# Tuning a minibinder against a redoxin domain-containing protein

The target is a redoxin domain-containing protein from a Bacteroidota bacterium: MKMSLITIVLSMIMFFGSTAQNTLGEIPNFILFNPDNTVFTNRNLAADRASLFVFFDVTCDHCQHAVSILSTRSKECEKLDIYLISLDNIASVNDFINKYGKDLVNRKNVIVLQDLMNQFIKNFKPNKYPSVYLYSPEKKLILHDEEDLDLEKLFTIISASKK

The starting design is a minibinder of 86 residues: DEKAELRLLKREIMYLIEALSKGRINDAEIAALFTFEDDPEMQEVMKEYFKEIKGAKDEEERKERAQEAINYLEELKAAVQELIDQ

Co-folded model of the target and the binder:
Amino acid sequence: MKMSLITIVLSMIMFFGSTAQNTLGEIPNFILFNPDNTVFTNRNLAADRASLFVFFDVTCDHCQHAVSILSTRSKECEKLDIYLISLDNIASVNDFINKYGKDLVNRKNVIVLQDLMNQFIKNFKPNKYPSVYLYSPEKKLILHDEEDLDLEKLFTIISASKK
Amino acid sequence: DEKAELRLLKREIMYLIEALSKGRINDAEIAALFTFEDDPEMQEVMKEYFKEIKGAKDEEERKERAQEAINYLEELKAAVQELIDQ
């Protein structure tokens, strides 16, 4: 049956606005995009590694600081996967990482992703930049932090869980 | 706001069109699930398009079927744009 496209679009707007939910303690379903515009979803996460999601903005001073700490301490993070997630265009993101995250460039455990469909914002609902989410290998939330500008809690947890 | 949601939907539709035009059928199918996750009727429409595309016998037929999905999405994008312009 063929419906008016305008009617279909109106129903999506009304319905869409009412369905956003946070799942306490579990990683939400998400779609993000690799720099070549291919998709990156929950299925792309390694089953046996912790996941660190870092949501950032290229104009944010606190984000510059957080990325510089991750860069300086990148050797401590080799056992986890780091996802650097931004709404910004890929050229701006690459410039940002090259400036503030030099030791993160070309690391196999560091992946740059774009939130082209705002699905990270919709599903994770960060309140500030930067926003840091650490998930266990079992994909359970260990730490969500938007207040510790020096990432001390994060690195305390990483140090304690040395494997 | 409601216009921000319409602009997001337009951007999502534009991704689907681009992915289909470049032959990235699996990426487009996954993205469509997220685009229409709250609209079962649209999910069914898109499922049929992807079923036809994946069932194509050769590359020429695949491109024709992908173009049919693109044409539908272009119409949807235009309808979204009309709502934005109101």

The site has two main parts. One is a hydrophobic helix near the target's N-terminus, bearing Leu5, Ile8, Val9, Met12 and Ile13. The other is a patch of strands and loops, where the target's nonpolar Phe30, Ile31, Phe33, Val39 and Met117 lie among the polar Asn37, Asn118 and Lys122. The binder meets this patch mainly with helices 1 and 2.

Every structure and outcome here comes from computer prediction, and none has been measured in the lab. Each round makes a mutation in the baseline, the best design so far.

## Round 1: Glu5Asn

Glu5Asn, in binder helix 1, is predicted to weaken binding. Glu5 has no stable contact with the target, and the variant cannot be placed reliably, so contacts do not explain the result. Asparagine is a poorer helix former than glutamate and may unsettle this helix. The starting design remains the baseline.

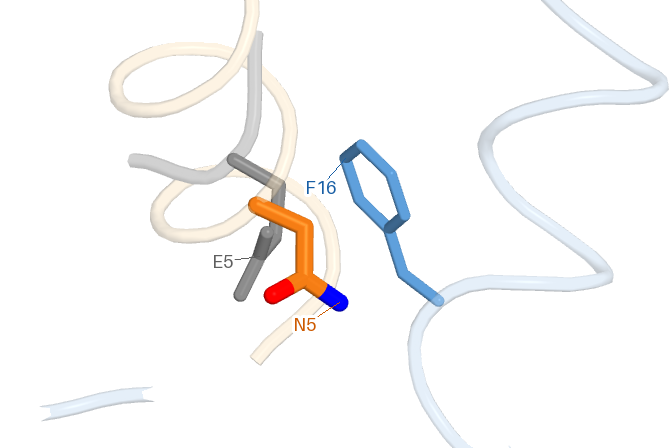
Glu5Asn is shown with target Phe16, with the old side chain in gray, the new one in orange and the target in blue. In every panel, a dashed line is a polar contact in that particular model; some don't hold up in repeat predictions, and the text doesn't count them.

## Round 2: Tyr15Gln

With Tyr15Gln, further along helix 1, the modelled interface deteriorates sharply. The tyrosine lies against target Phe33, Asn37 and Met117 and forms a hydrogen bond to the backbone of Asn37. With glutamine, no convincing binding arrangement emerges. Glutamine can form hydrogen bonds too, but it probably lacks the reach and broad surface to do tyrosine's job here. Tyr15 stays.

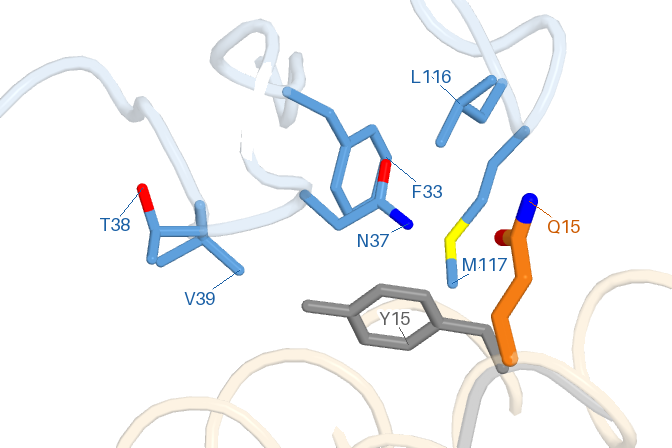
Tyr15Gln is overlaid on the baseline pose, among target Phe33, Asn37, Thr38, Val39, Leu116 and Met117.

## Round 3: Asp39Asn

Asp39Asn, in the binder loop between helices 2 and 3, is predicted to be harmless but no real help. Aspartate rests against target Met12. Asparagine, similar in shape but uncharged, keeps that contact and adds a hydrogen bond to target Ser11. The new bond may do little more than replace one with water. The baseline keeps Asp39.

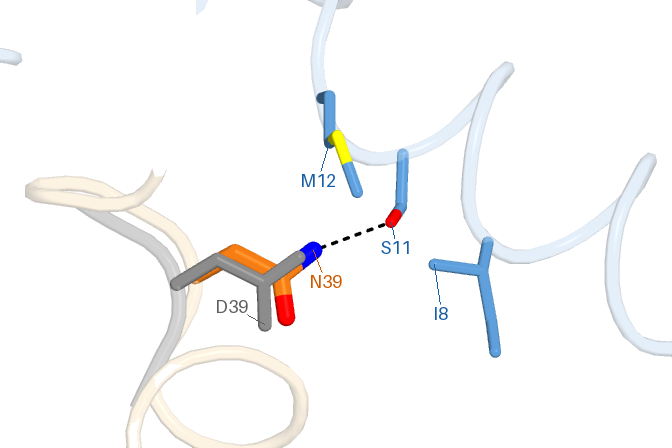
Asp39Asn appears beside target Ile8, Ser11 and Met12.

## Round 4: Glu12Met

Glu12Met, in helix 1, is predicted to strengthen binding. Both side chains touch target Met117, so the likely difference lies in the chemistry of the contact. Glutamate brings a charge next to a nonpolar side chain, whereas methionine offers a flexible, hydrophobic partner.

Elsewhere, binder Phe34 trades a contact with target Gln119 for one with Asn29, which could also contribute. The Met12 design becomes the baseline.

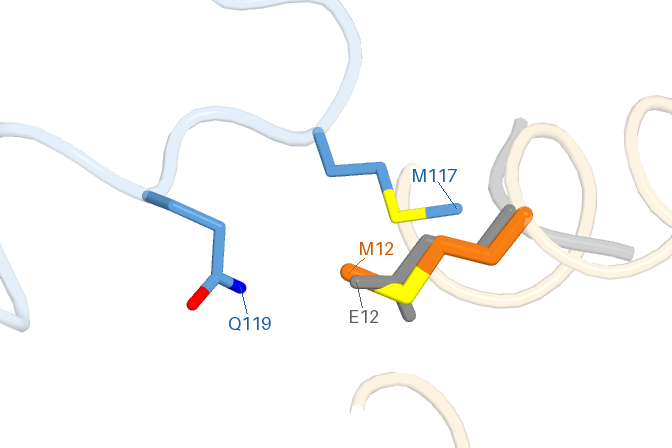
Glu12Met is drawn with target Met117 and Gln119.

## Round 5: Met12Ile

The modelled interface deteriorates when the same position changes again, through Met12Ile. Isoleucine still meets target Met117, and binder Leu9 and Asp38 gain contacts with target Phe16 and Phe15, respectively. However, the salt bridge between binder Glu37 and target Lys122 disappears.

Being hydrophobic is apparently not enough. Isoleucine branches close to the backbone and may fit less easily than methionine's long, pliable chain. Met12 is retained.

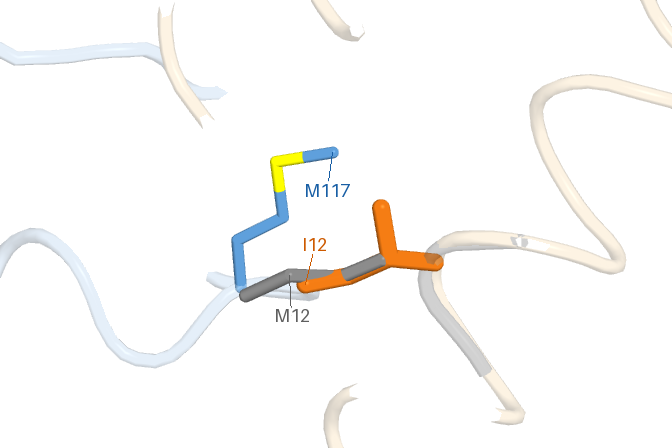
Met12Ile is shown next to target Met117, with the baseline binder superimposed on the new pose.

## Round 6: Asp27Tyr

Asp27Tyr, in helix 2, is predicted to be very harmful. In the baseline, the aspartate sits against target Val39, while the tyrosine variant has no dependable position on the target. A large ring may not fit where the short acid does, or the lost charge may matter, but without a reliable structure both are guesses. The mutation is dropped.

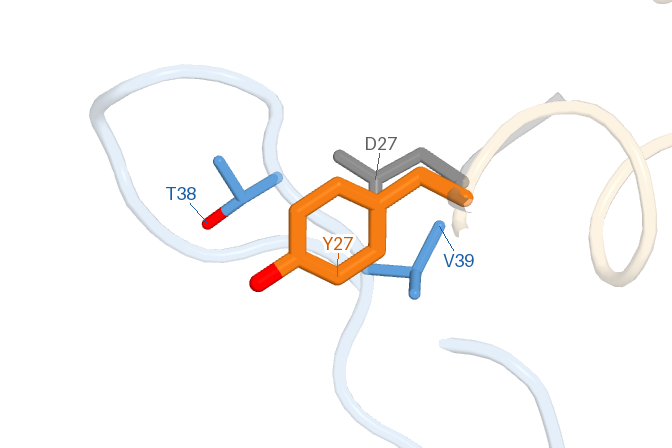
Asp27Tyr is overlaid on the baseline pose beside target Thr38 and Val39.

## Round 7: Tyr15Phe

Tyr15Phe removes only a hydroxyl group from helix 1, and it is predicted to weaken binding greatly. In the baseline, Tyr15 still touches target Phe33, Asn37 and Met117 and bonds to the Asn37 backbone. The variant cannot be positioned with any certainty.

Phenylalanine keeps the ring but cannot make that hydrogen bond. Together with the glutamine result, this suggests that the present arrangement needs both the ring and the polar group at its tip. The baseline keeps its tyrosine.

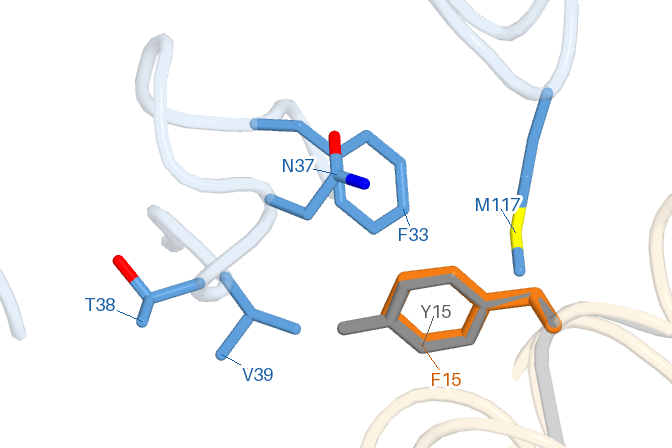
Tyr15Phe is superimposed on the baseline pose, with target Phe33, Asn37, Thr38, Val39 and Met117.

## Round 8: Leu83Lys

Leu83Lys, near the end of helix 4, is predicted to be helpful. Leu83 touches target Val9 and Leu10 in the starting design, but it has no persistent contact in the current baseline, and neither does the lysine. The only contact change is that binder Phe34 leaves target Asn29, which does not explain the gain. A charged side chain may simply suit a position open to water. Lys83 joins Met12 in the baseline.

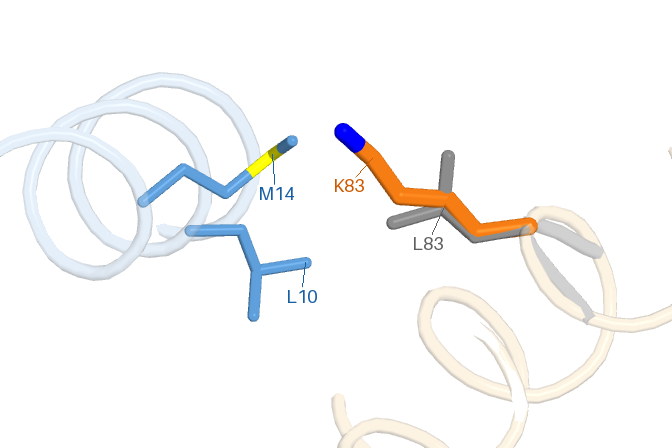
Leu83Lys is drawn with target Leu10 and Met14, with the previous binder superimposed on the new pose.

## Round 9: Ala31Ile

The modelled interface improves with Ala31Ile, in helix 2. The alanine only grazes the target's own Ile31 and Met117. Isoleucine settles against both and also reaches target Phe33 and Val39, so it probably fills a hydrophobic hollow that a methyl group leaves mostly empty.

The binder also shifts on the target. Its Tyr15 gives up target Phe33 and Asn37, including the backbone hydrogen bond, and now meets Leu116. Binder Glu18 gains a hydrogen bond to target Asn37, and binder Arg24 gains one to the backbone of target Asp36. The earlier reasoning about tyrosine's hydroxyl may therefore apply only to the old arrangement. Ala31Ile is carried forward.

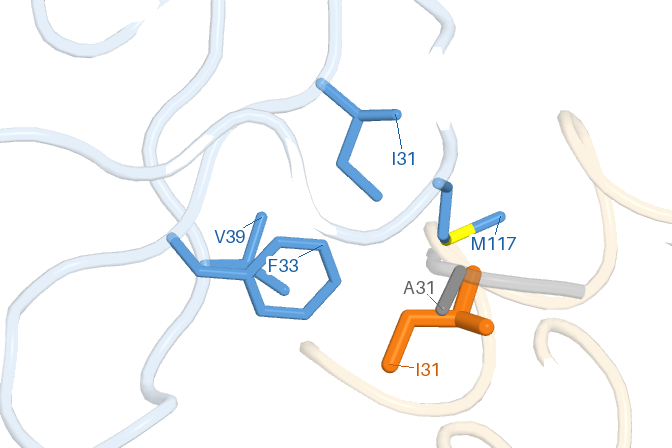
The binder's Ala31Ile is shown among target Ile31, Phe33, Val39 and Met117.

## Round 10: Pro40Gly

Pro40Gly, at the start of helix 3, leaves predicted binding essentially unchanged. Neither residue holds a contact with the target. Proline restricts the backbone and glycine frees it, so rigidity here seems to matter little to the interface. Pro40 remains.

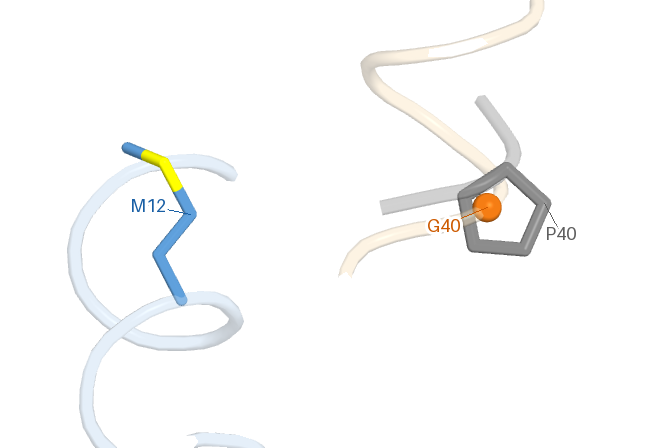
Pro40Gly appears with target Met12.

## Round 11: Lys83Ser

Lys83Ser, back in helix 4, is predicted to be neutral. Lysine has no lasting partner on the target, and serine only brushes target Val9. Since lysine outperforms leucine and roughly ties with serine, polarity may count for more here than length or positive charge. The baseline keeps Lys83.

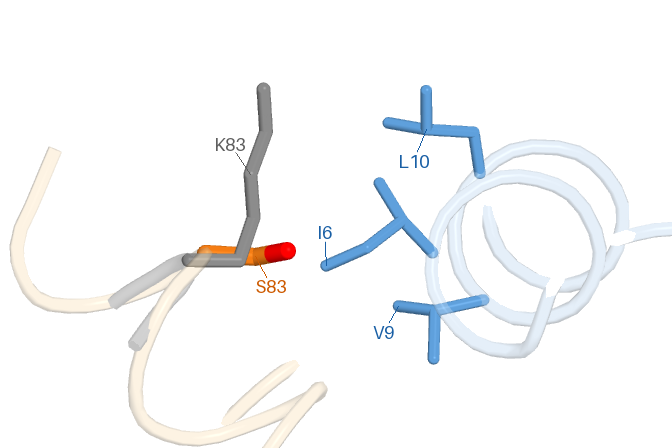
Lys83Ser is drawn with target Ile6, Val9 and Leu10.

## Round 12: Asp39Asn

The loop mutation Asp39Asn returns on the updated baseline, and the modelled interface holds level. Asparagine again forms a hydrogen bond to target Ser11, this time losing aspartate's contact with Met12. Binder Glu2, Leu9 and Met42 pick up contacts with target Ile13, Met12 and Ile8, respectively. Extra contacts evidently do not guarantee a better prediction, and Asp39 stays.

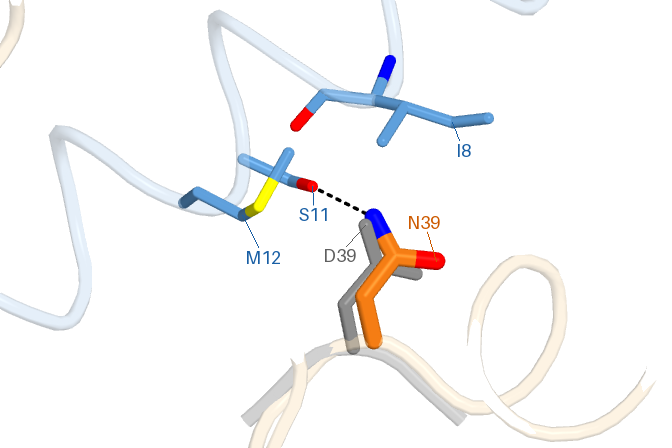
Asp39Asn is shown alongside target Ile8, Ser11 and Met12.

## Round 13: Ala79Ser

Predicted binding hardly moves with Ala79Ser, in helix 4. The alanine now rests on target Ile6, a contact that the more polar serine does not maintain. This small hydrophobic touch probably contributes little. With nothing gained, the baseline retains Ala79.

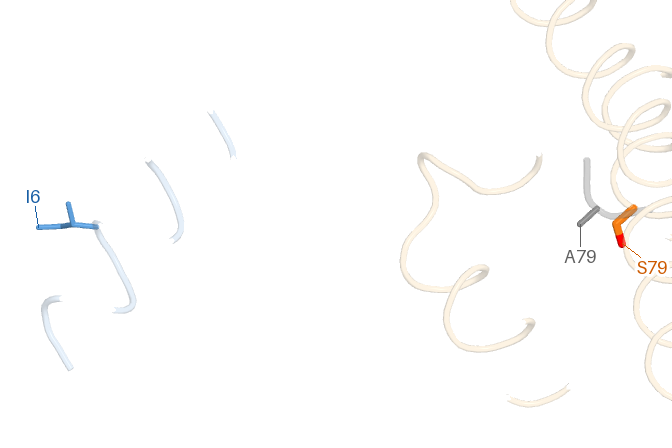
Ala79Ser appears next to target Ile6.

## Round 14: Glu18Ser

Glu18Ser, in helix 1, is predicted to be harmless, though it brings no benefit. Glutamate forms a hydrogen bond to target Asn37, while the shorter serine makes no regular contact. The bond looks dispensable, perhaps because water can satisfy both partners, and so it is unlikely to be the main source of the gain in round 9. Glu18 is kept.

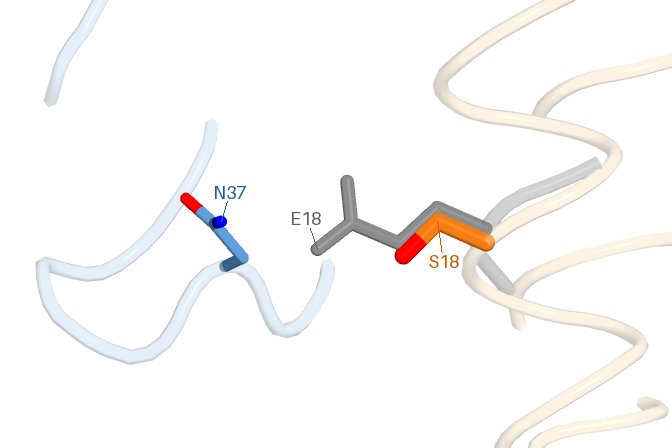
Glu18Ser is drawn with target Asn37.

## Round 15: Glu41Ala

With Glu41Ala, in helix 3, the modelled interface is about as good as before. Glutamate makes only glancing contact with target Ile8, and alanine has no consistent contact. Neither the charge nor the length seems important here, and the baseline is unchanged.

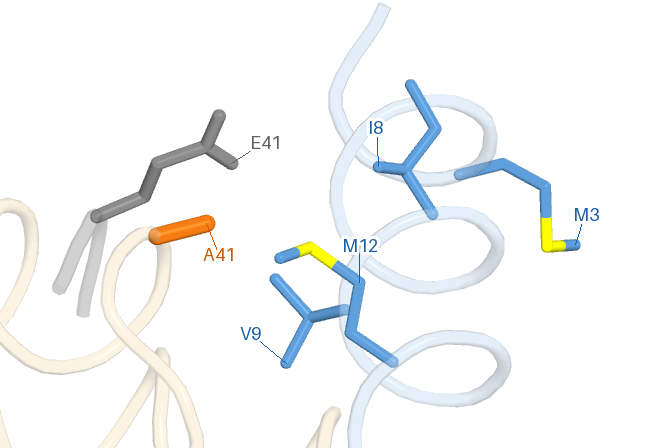
Glu41Ala is shown with target Met3, Ile8, Val9 and Met12.

## The resulting design

The best design is the one from round 9, which carries Glu12Met, Ala31Ile and Leu83Lys. It is predicted to bind far better than the starting design, and its interface is modelled with confidence.

Its sequence is: DEKAELRLLKRMIMYLIEALSKGRINDAEIIALFTFEDDPEMQEVMKEYFKEIKGAKDEEERKERAQEAINYLEELKAAVQEKIDQ

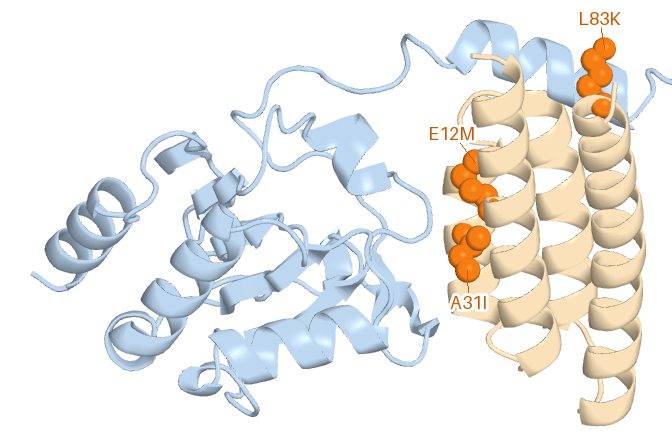
The whole final complex has the target in pale blue and the binder in pale orange, with the side chains changed by Glu12Met, Ala31Ile and Leu83Lys as orange spheres.

## What this target wants from a binder

The predictions favor well-fitted hydrophobic side chains against the target's Ile31, Phe33, Val39 and Met117. That means isoleucine over alanine at binder position 31, and methionine over glutamate or isoleucine at position 12. They also favor tyrosine at position 15 and aspartate at 27, although alternatives there are tested only before the binder shifts. At position 83, a polar residue appears sufficient.

Other contacts in the final model are untested by mutation. Binder Leu6, Leu9, Tyr72 and Leu76 cover the target's hydrophobic helix, and binder Phe34 lies against the target loop around Phe30. Binder Arg11 forms hydrogen bonds to target Asn118 and the Leu116 backbone, while binder Glu37 pairs with target Lys122.

On the binder, the predictions argue most strongly against glutamine or phenylalanine at position 15 and tyrosine at 27, and also against asparagine at 5. Gaining a hydrogen bond to target Ser11 or losing the one from binder Glu18 makes little difference, so the predictions favor attending first to the fit around target Met117.